The target is an antibiotic biosynthesis monooxygenase from Saccharopolyspora: MRGIDEVVPGIERPGLVRYRLRGSIVAPDQRPANLVAVRTVDTDGHDAARHLVTDVHDRIAGPPLPQGLVAAHFHISTDGTRVLLYEEWTDAESATTSTHHTEPLTPSNLYHLHRSLTRVS

The starting binder is a 122-residue nanobody: QVQLVESGGGSVQAGGSLRLSCAASGSIDPIYGAGWYRQAPGKQRELVAAINGRGKTDYADFVKGRFTISRDNAKNTVYLQMNSLKPEDTAVYYCKAALRNLRGFIVTTLYWGQGTQVTVSS

Structure prediction before any mutation:
């Protein structure tokens, strides 16, 4: 696999979405997160995105929090057309039986966190 | 560093009243919402009452109108007024509060208090 030793750096690919963190809910629980849920929705500009973040944040934020929620991080795309919610959960059952709807954010992928501390050495 | 300080616990006869307080220390961040939980020996910690950032309250069924959660934003303090106390209310009571760290950007962090003992004698 030779002959491509020089790649043009800095070429941005179409369809990449840049996000900025705009809100968080953090529960410094002793139990570690084992699952991530990612949810998204398109929005009609920055004001709509900010209102959505506030509304969903208030529906989730406790007390009480949904059982098993470790953290939720709300991101708005730099062009204001998309909201991304990154949720950390202790287990899949908790993530799927939440007592609050995250509408209009669509259900999205669930990922198990295989947290191995990679030994450097 | 943020600390939640509970006060108002103690011993009381059945039928009596106590008022628990929970105040944030070490931060000017306002309490966005809070809940009171209790744990008796050998039992799991259970929700007693909660108040969210919009002022909506929620009570466990066993409260049956005897307890009232409230909030004083000027003092950054949450209260639990406990009336008609029964021996089965004996437990350590914990405050859990959600504090907002940033104005204009919503960062809400939840903290536990250290707990305060409530003992109700028959």
């Amino acid at each position: 696999m030779r002959g491509i030793d020089e790649v043009v750096p800095g070429i941005e690919r179409p369809g990449l979405v840049r996000y900025r963190l705009r809100g968080s809910i953090v529960a410094p629980d002793q139990r570690p997160a084992n699952l991530v849920a990612v949810r998204t929705v398109d929005t009609d500009g920055h004001d709509a995105a900010r209102h959505l973040v506030t509304d969903v944040h208030d529906r989730i934020a406790g007390p009480p929090l949904p059982q098993g929620l470790v953290a939720a991080h709300f991101h708005i795309s730099t062009d204001g057309t998309r909201v991304l919610l990154y949720e950390e959960w202790t287990d899949a059952e908790s993530a799927t039986t939440s007592t609050h709807h995250t509408e209009p954010l669509t259900p999205s992928n669930l990922y198990h966190l295989h947290r191995s501390l990679t030994r450097v050495s | 560093q943020v600390q939640l300080v509970e006060s108002g616990g103690g011993s009381v006869q059945a039928g009596g009243s106590l008022r628990l307080s929970c105040a944030a220390s070490g931060s000017i961040d306002p309490i966005y919402g809070a809940g009171w939980y209790r744990q008796a020996p050998g039992k799991q910690r259970e929700l007693v009452a909660a108040i969210n950032g919009r002022g909506k309250t929620d009570y466990a069924d066993f409260v049956k109108g005897r307890f009232t959660i409230s909030r004083d934003n000027a003092k950054n303090t949450v209260y639990l007024q406990m009336n008609s106390l029964k021996p089965e209310d004996t437990a350590v009571y914990y405050c859990k509060a959600a504090l907002r760290n940033l104005r204009g950007f919503i960062v809400t962090t939840l903290y536990w208090g250290q707990g305060t003992q409530v003992t109700v004698s028959s």

The site comprises a target strand (L21 to V26), the loop after it (A27 to D29), a helix face (R50 to A61) and a second loop (G62 to L65). The binder's CDR3 pairs with the strand through backbone hydrogen bonds, while its Y32, R54 and R100 converge on target D58.

Numbering is sequential along each chain, not by an antibody scheme, and residues below are the binder's unless marked as the target's. All structures and outcomes here are computed, and none has been tested experimentally.

## Mutant 1: G33M/T108Y

G33 in CDR1 grazes target G62 and P63, while T108 in CDR3 pairs with the strand and hydrogen-bonds to target H57. Does G33M/T108Y improve binding?

No, a large regression is predicted, with no reliable pose. Either larger side chain may crowd the interface.

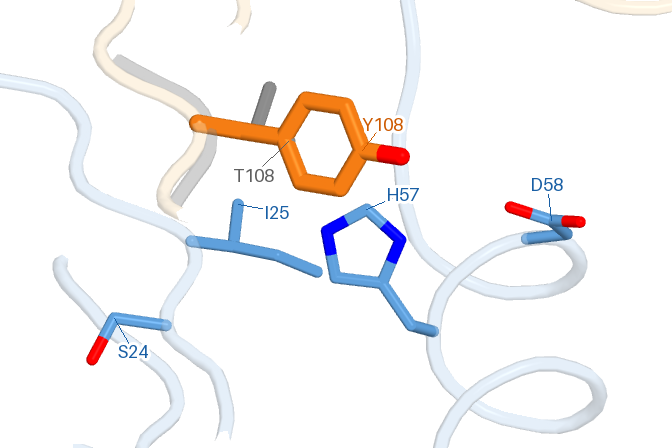
T108Y overlaid on the parent's pose near target S24, I25 and H57, with the old side chain gray, the new orange and target residues blue. Each close-up shows one of several predicted models, with close polar atoms joined by dashes; the description keeps to bonds found in a majority of the models.

## Mutant 2: G33V/K96E

K96, at the base of CDR3, brushes target P63, as does G33. Does G33V/K96E lose affinity?

Yes, predicted affinity falls sharply, and the binder cannot be placed with confidence. Valine's branching or the charge reversal could be responsible.

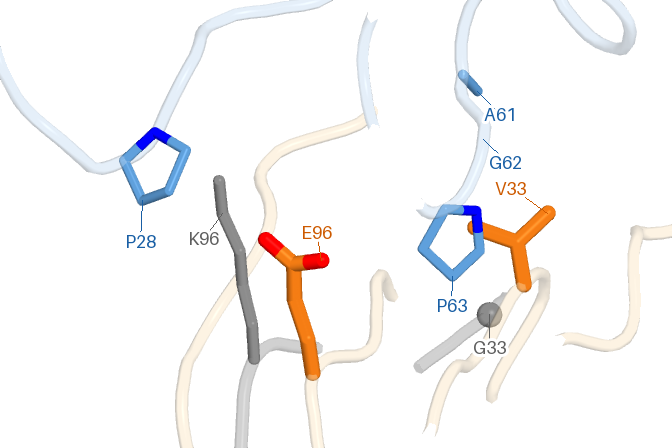
G33V/K96E near target P28, G62 and P63.

## Mutant 3: I106M/T108G

I106, like T108, pairs with the strand, and it rests against target T54 and H57. Any binding penalty from I106M/T108G?

Yes, a heavy predicted penalty, with no dependable pose. Two flexible residues replace β-branched ones, which may loosen CDR3's extended shape.

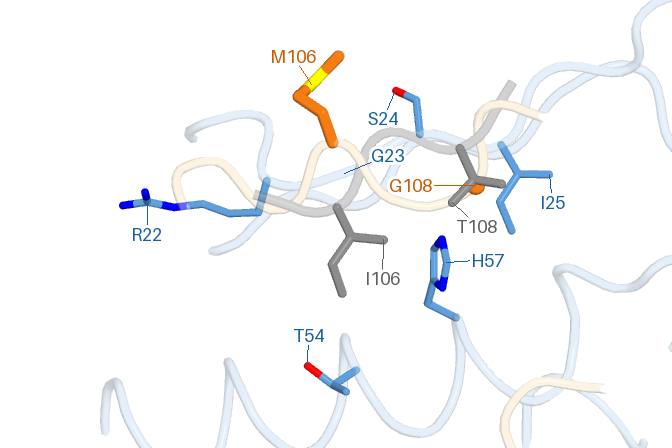
I106M/T108G near target S24, T54 and H57.

## Mutant 4: Y32F/R54K/T108F/L110V

Target D58 takes a hydrogen bond from Y32 and a salt bridge from R54 in CDR2. T108 and L110 follow the strand, with L110 touching target L65. Is Y32F/R54K/T108F/L110V worth pursuing?

No, it is predicted to bind far worse, and its placement is uncertain. The missing hydroxyl or the bulk at 108 may matter, but the four edits cannot be separated.

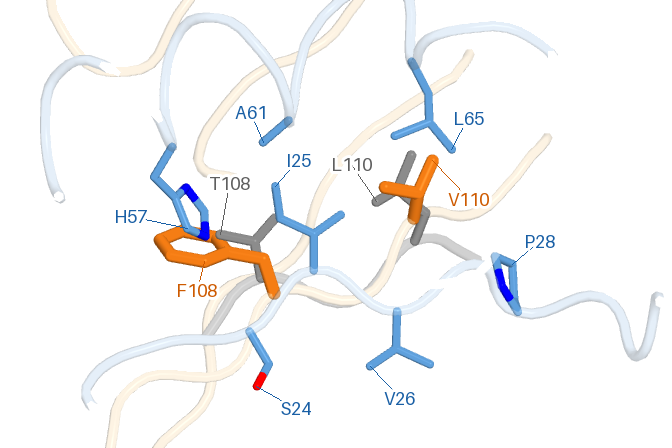
T108F/L110V near target I25, H57 and L65.

## Mutant 5: Y32F/R100P

R100 in CDR3 forms a salt bridge to target D58, also Y32's partner. How does Y32F/R100P look for binding?

Poor; modelled binding deteriorates greatly, leaving no convincing pose. Both edits remove groups that bond to the aspartate, and proline may also distort CDR3.

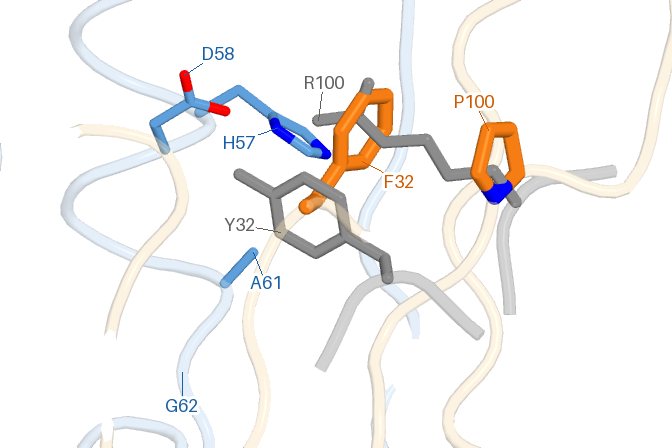
Y32F/R100P near target H57, D58 and A61.

## Mutant 6: G33D/T109K

G33 lies by target G62 and P63, and T109 rests on target P28. Is binding better after G33D/T109K, or not?

It is predicted to be much worse, with no settled pose. New charges probably suit these nonpolar prolines poorly.

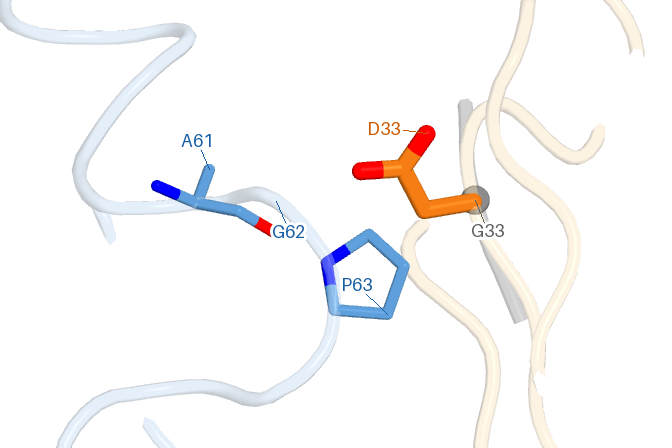
G33D near target A61, G62 and P63.

## Mutant 7: Y32G/R100G

Y32 and R100 both hold target D58, and Y32 also leans on target A61. Is Y32G/R100G an improvement?

No, the prediction is a severe regression without a trustworthy pose. Glycines give up those side-chain contacts and may make both loops floppier.

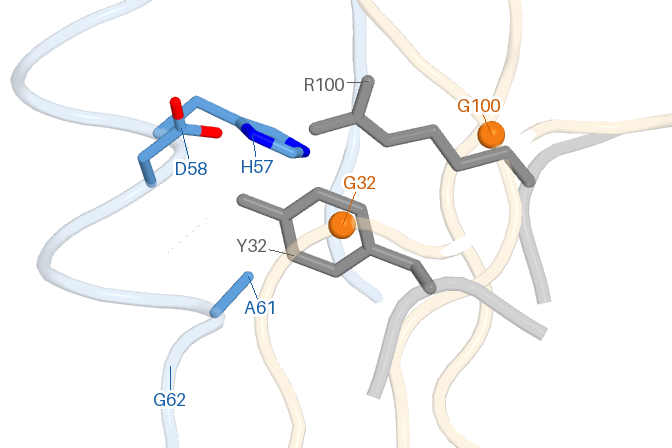
Y32G/R100G near target H57, D58 and A61.

## Mutant 8: G33K/I51V/R100P/I106Q

G33 and CDR2's I51 skim target P63, R100 bridges to target D58, and I106 lies against the helix. Does G33K/I51V/R100P/I106Q lose affinity?

Yes, a great deal in the prediction, and no clear pose emerges. A long charged residue at 33, proline at 100 and polarity at 106 are all plausible causes.

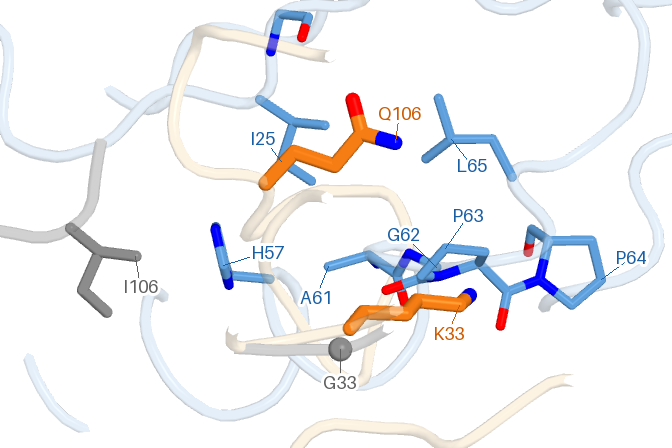
I106Q and G33K overlaid on the parent's pose near target I25, H57 and P63.

## Mutant 9: Y32Q/I106L/V107F/T108V

The parent is still the starting design. Y32 bonds to target D58, I106 and T108 contact target H57, and V107 only grazes target S24. Any penalty from Y32Q/I106L/V107F/T108V?

None; it is a large predicted bonus, and this mutant becomes the parent. F107 spreads over target L21 to S24. L106 keeps the helix packing and adds a backbone hydrogen bond to target H57, while V108 stays paired with the strand and presses on target I25 and H57.

Q32 and R100 no longer bond to target D58, so better nonpolar packing along CDR3 seems to outweigh those losses, though no single edit can be credited.

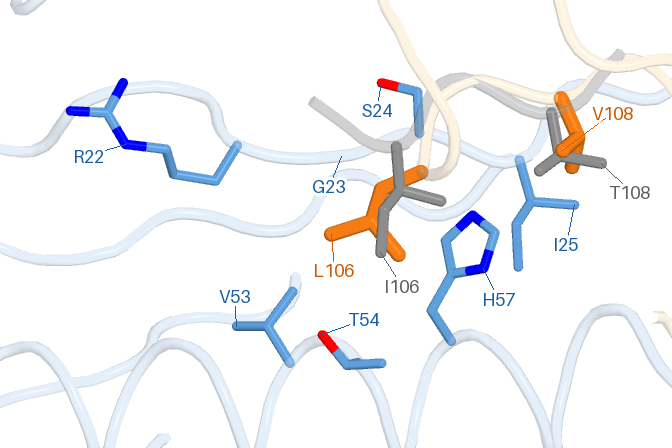
I106L/T108V near target S24, I25, T54 and H57.

## Mutant 10: L102V/L110F

L102 in CDR3 has no lasting target contact. L110 now touches target I25 and A27 and shares a backbone bond with target V26. Is L102V/L110F worth pursuing?

Yes, it is predicted to bind better and becomes the parent. F110 reaches target I25, P28, P63 and L65. The pose shifts: backbone bonds to target V26 drop out, while Q32 and G53 gain bonds to target D58. The larger ring probably fills the space between the target's loops better.

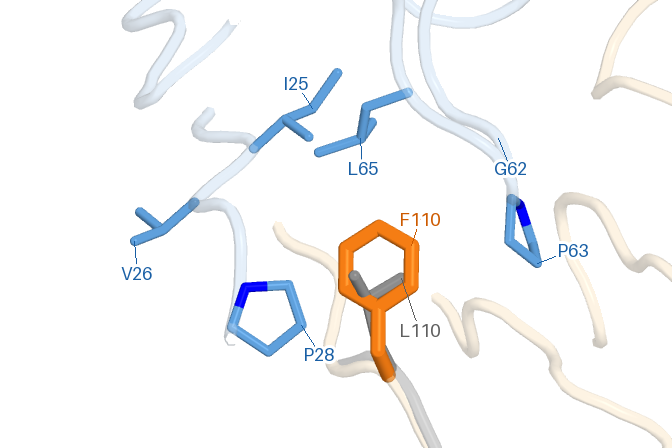
L110F near target I25, P28, P63 and L65, with the earlier binder overlaid on the new pose.

## Mutant 11: Q32F/G33A

Q32 rests on target H57 and bonds to target D58, while G33 still skims the following loop. How does Q32F/G33A look?

Promising: predicted binding improves, and both edits are carried forward. F32 lies against target H57, and A33 just reaches target P63. R54 regains its salt bridge to target D58 as the bonds from positions 32 and 53 go. An aromatic ring may suit the histidine, although F32 also appeared in two poor mutants, so its context probably matters.

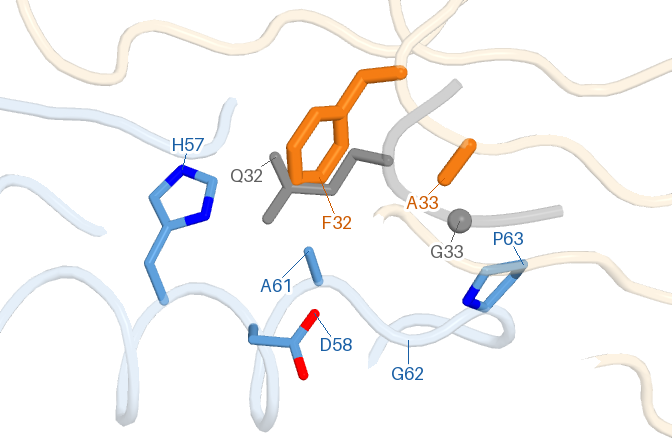
Q32F/G33A near target H57, D58 and P63.

## Mutant 12: G53N/N101D

Neither G53 in CDR2 nor N101 in CDR3 consistently touches the target in this parent. Is binding better after G53N/N101D, or not?

Not better; predicted binding is about unchanged, and the parent stays. N53 adds a hydrogen bond to target D58, but F105 loses its packing, so the changes may cancel.

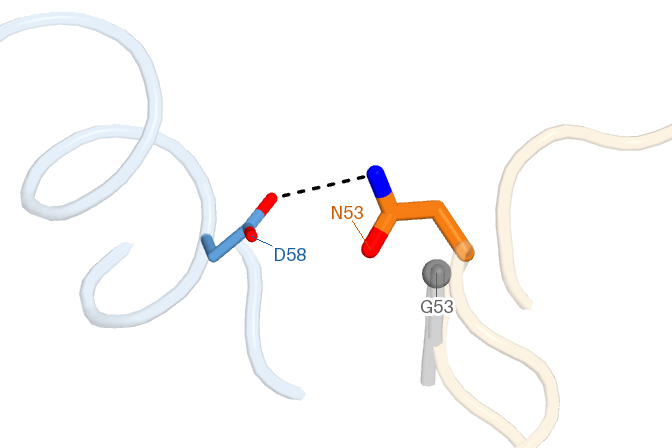
G53N beside target D58.

## Mutant 13: F32H/L106I

F32 and L106 both contact target H57, and L106 also pairs with target R22 and S24. Does F32H/L106I improve binding?

No, a large regression is predicted, with no reliable pose. Histidine is more polar, and isoleucine branches closer to the backbone. The starting design accommodated I106, so any harm from it would depend on its surroundings.

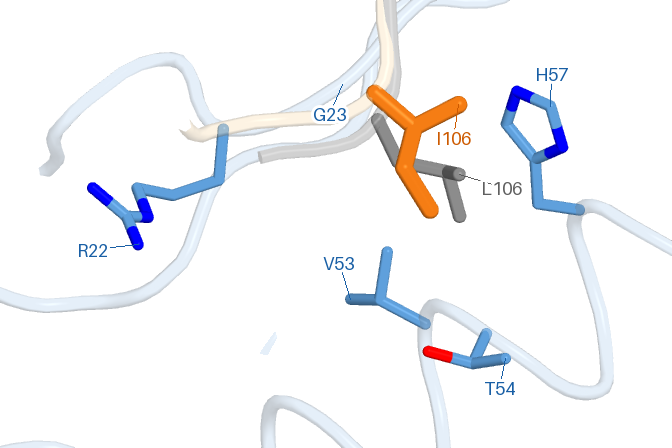
L106I overlaid on the parent's pose near target R22, T54 and H57.

## Mutant 14: N52D/L106V/F107M/F110H

N52 in CDR2 brushes target G62 and P63. L106 meets the helix, F107 covers the strand, and F110 sits between the loops. Does N52D/L106V/F107M/F110H lose affinity?

Yes, computed affinity drops steeply, and the pose is unresolved. Three nonpolar contacts change together, probably weakening CDR3's fit.

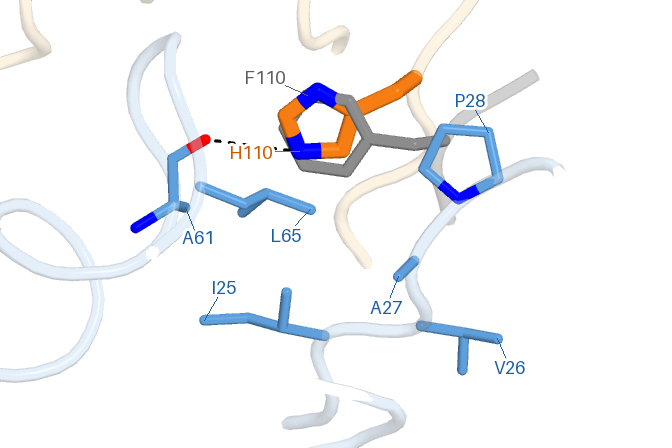
F110H near target I25, P28, A61 and L65.

## Mutant 15: R54N/F105Y

R54 forms salt bridges with target D55 and D58, and F105 lies against target R22, R50 and V53. Any penalty from R54N/F105Y?

Yes, a large predicted one. N54 makes no lasting contact, Y105 trades its packing for a hydrogen bond to target D58, and L106 loses its backbone bond to target R22. The new bond apparently cannot repay these losses.

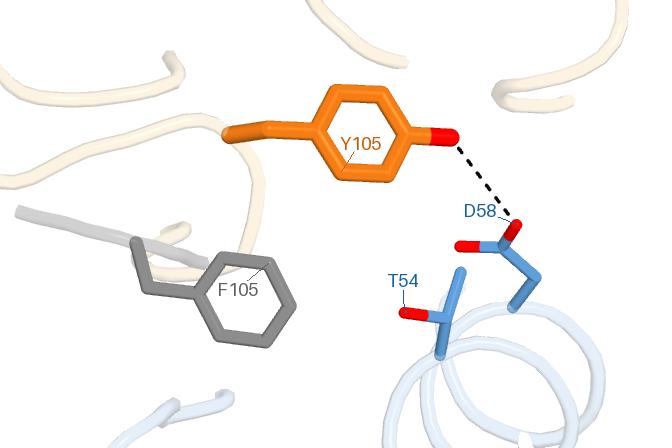
F105Y near target T54 and D58, with the parent overlaid on the new pose.

## Mutant 16: N52Y/L106Q

N52 lightly touches target G62 and P63, while L106 nestles against target T54 and H57. Is N52Y/L106Q worth pursuing?

No, it is expected to bind far worse, and no credible pose is found. Glutamine may be too polar for leucine's place, or tyrosine too large beside the loop.

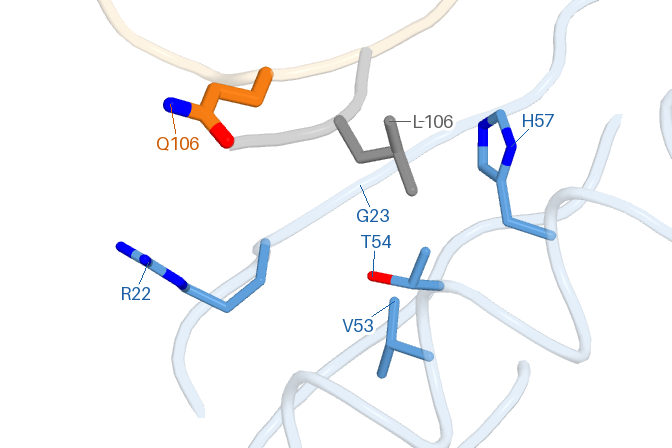
L106Q overlaid on the parent's pose near target R22, T54 and H57.

## What this target wants

The best design is mutant 11, predicted to bind far better than the start. It carries Y32F/G33A/L102V/I106L/V107F/T108V/L110F: QVQLVESGGGSVQAGGSLRLSCAASGSIDPIFAAGWYRQAPGKQRELVAAINGRGKTDYADFVKGRFTISRDNAKNTVYLQMNSLKPEDTAVYYCKAALRNVRGFLFVTFYWGQGTQVTVSS

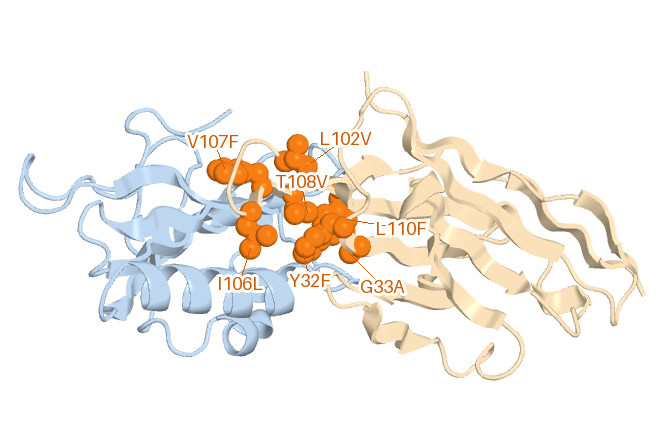
The final complex, with the target pale blue, the binder pale orange and side chains changed from the start as orange spheres.

The predictions favor a CDR3 that pairs its backbone with target R22, S24 and V26 and surrounds those bonds with nonpolar side chains. That means leucine at 106 against the helix, compact valine at 108 beside target H57, and phenylalanines at 105 near target V53, at 107 over the strand and at 110 between the loops. Outside CDR3, they favor F32 against target H57, a small residue at 33, and R54 facing target D55 and D58.

They disfavor bulk or charge at 33, glycine or aromatics at 108, proline or glycine at 100, polar residues at 106 or 110, and trading packing and salt bridges for a hydrogen bond. Every mutant combines edits, so these preferences at individual positions remain inferences.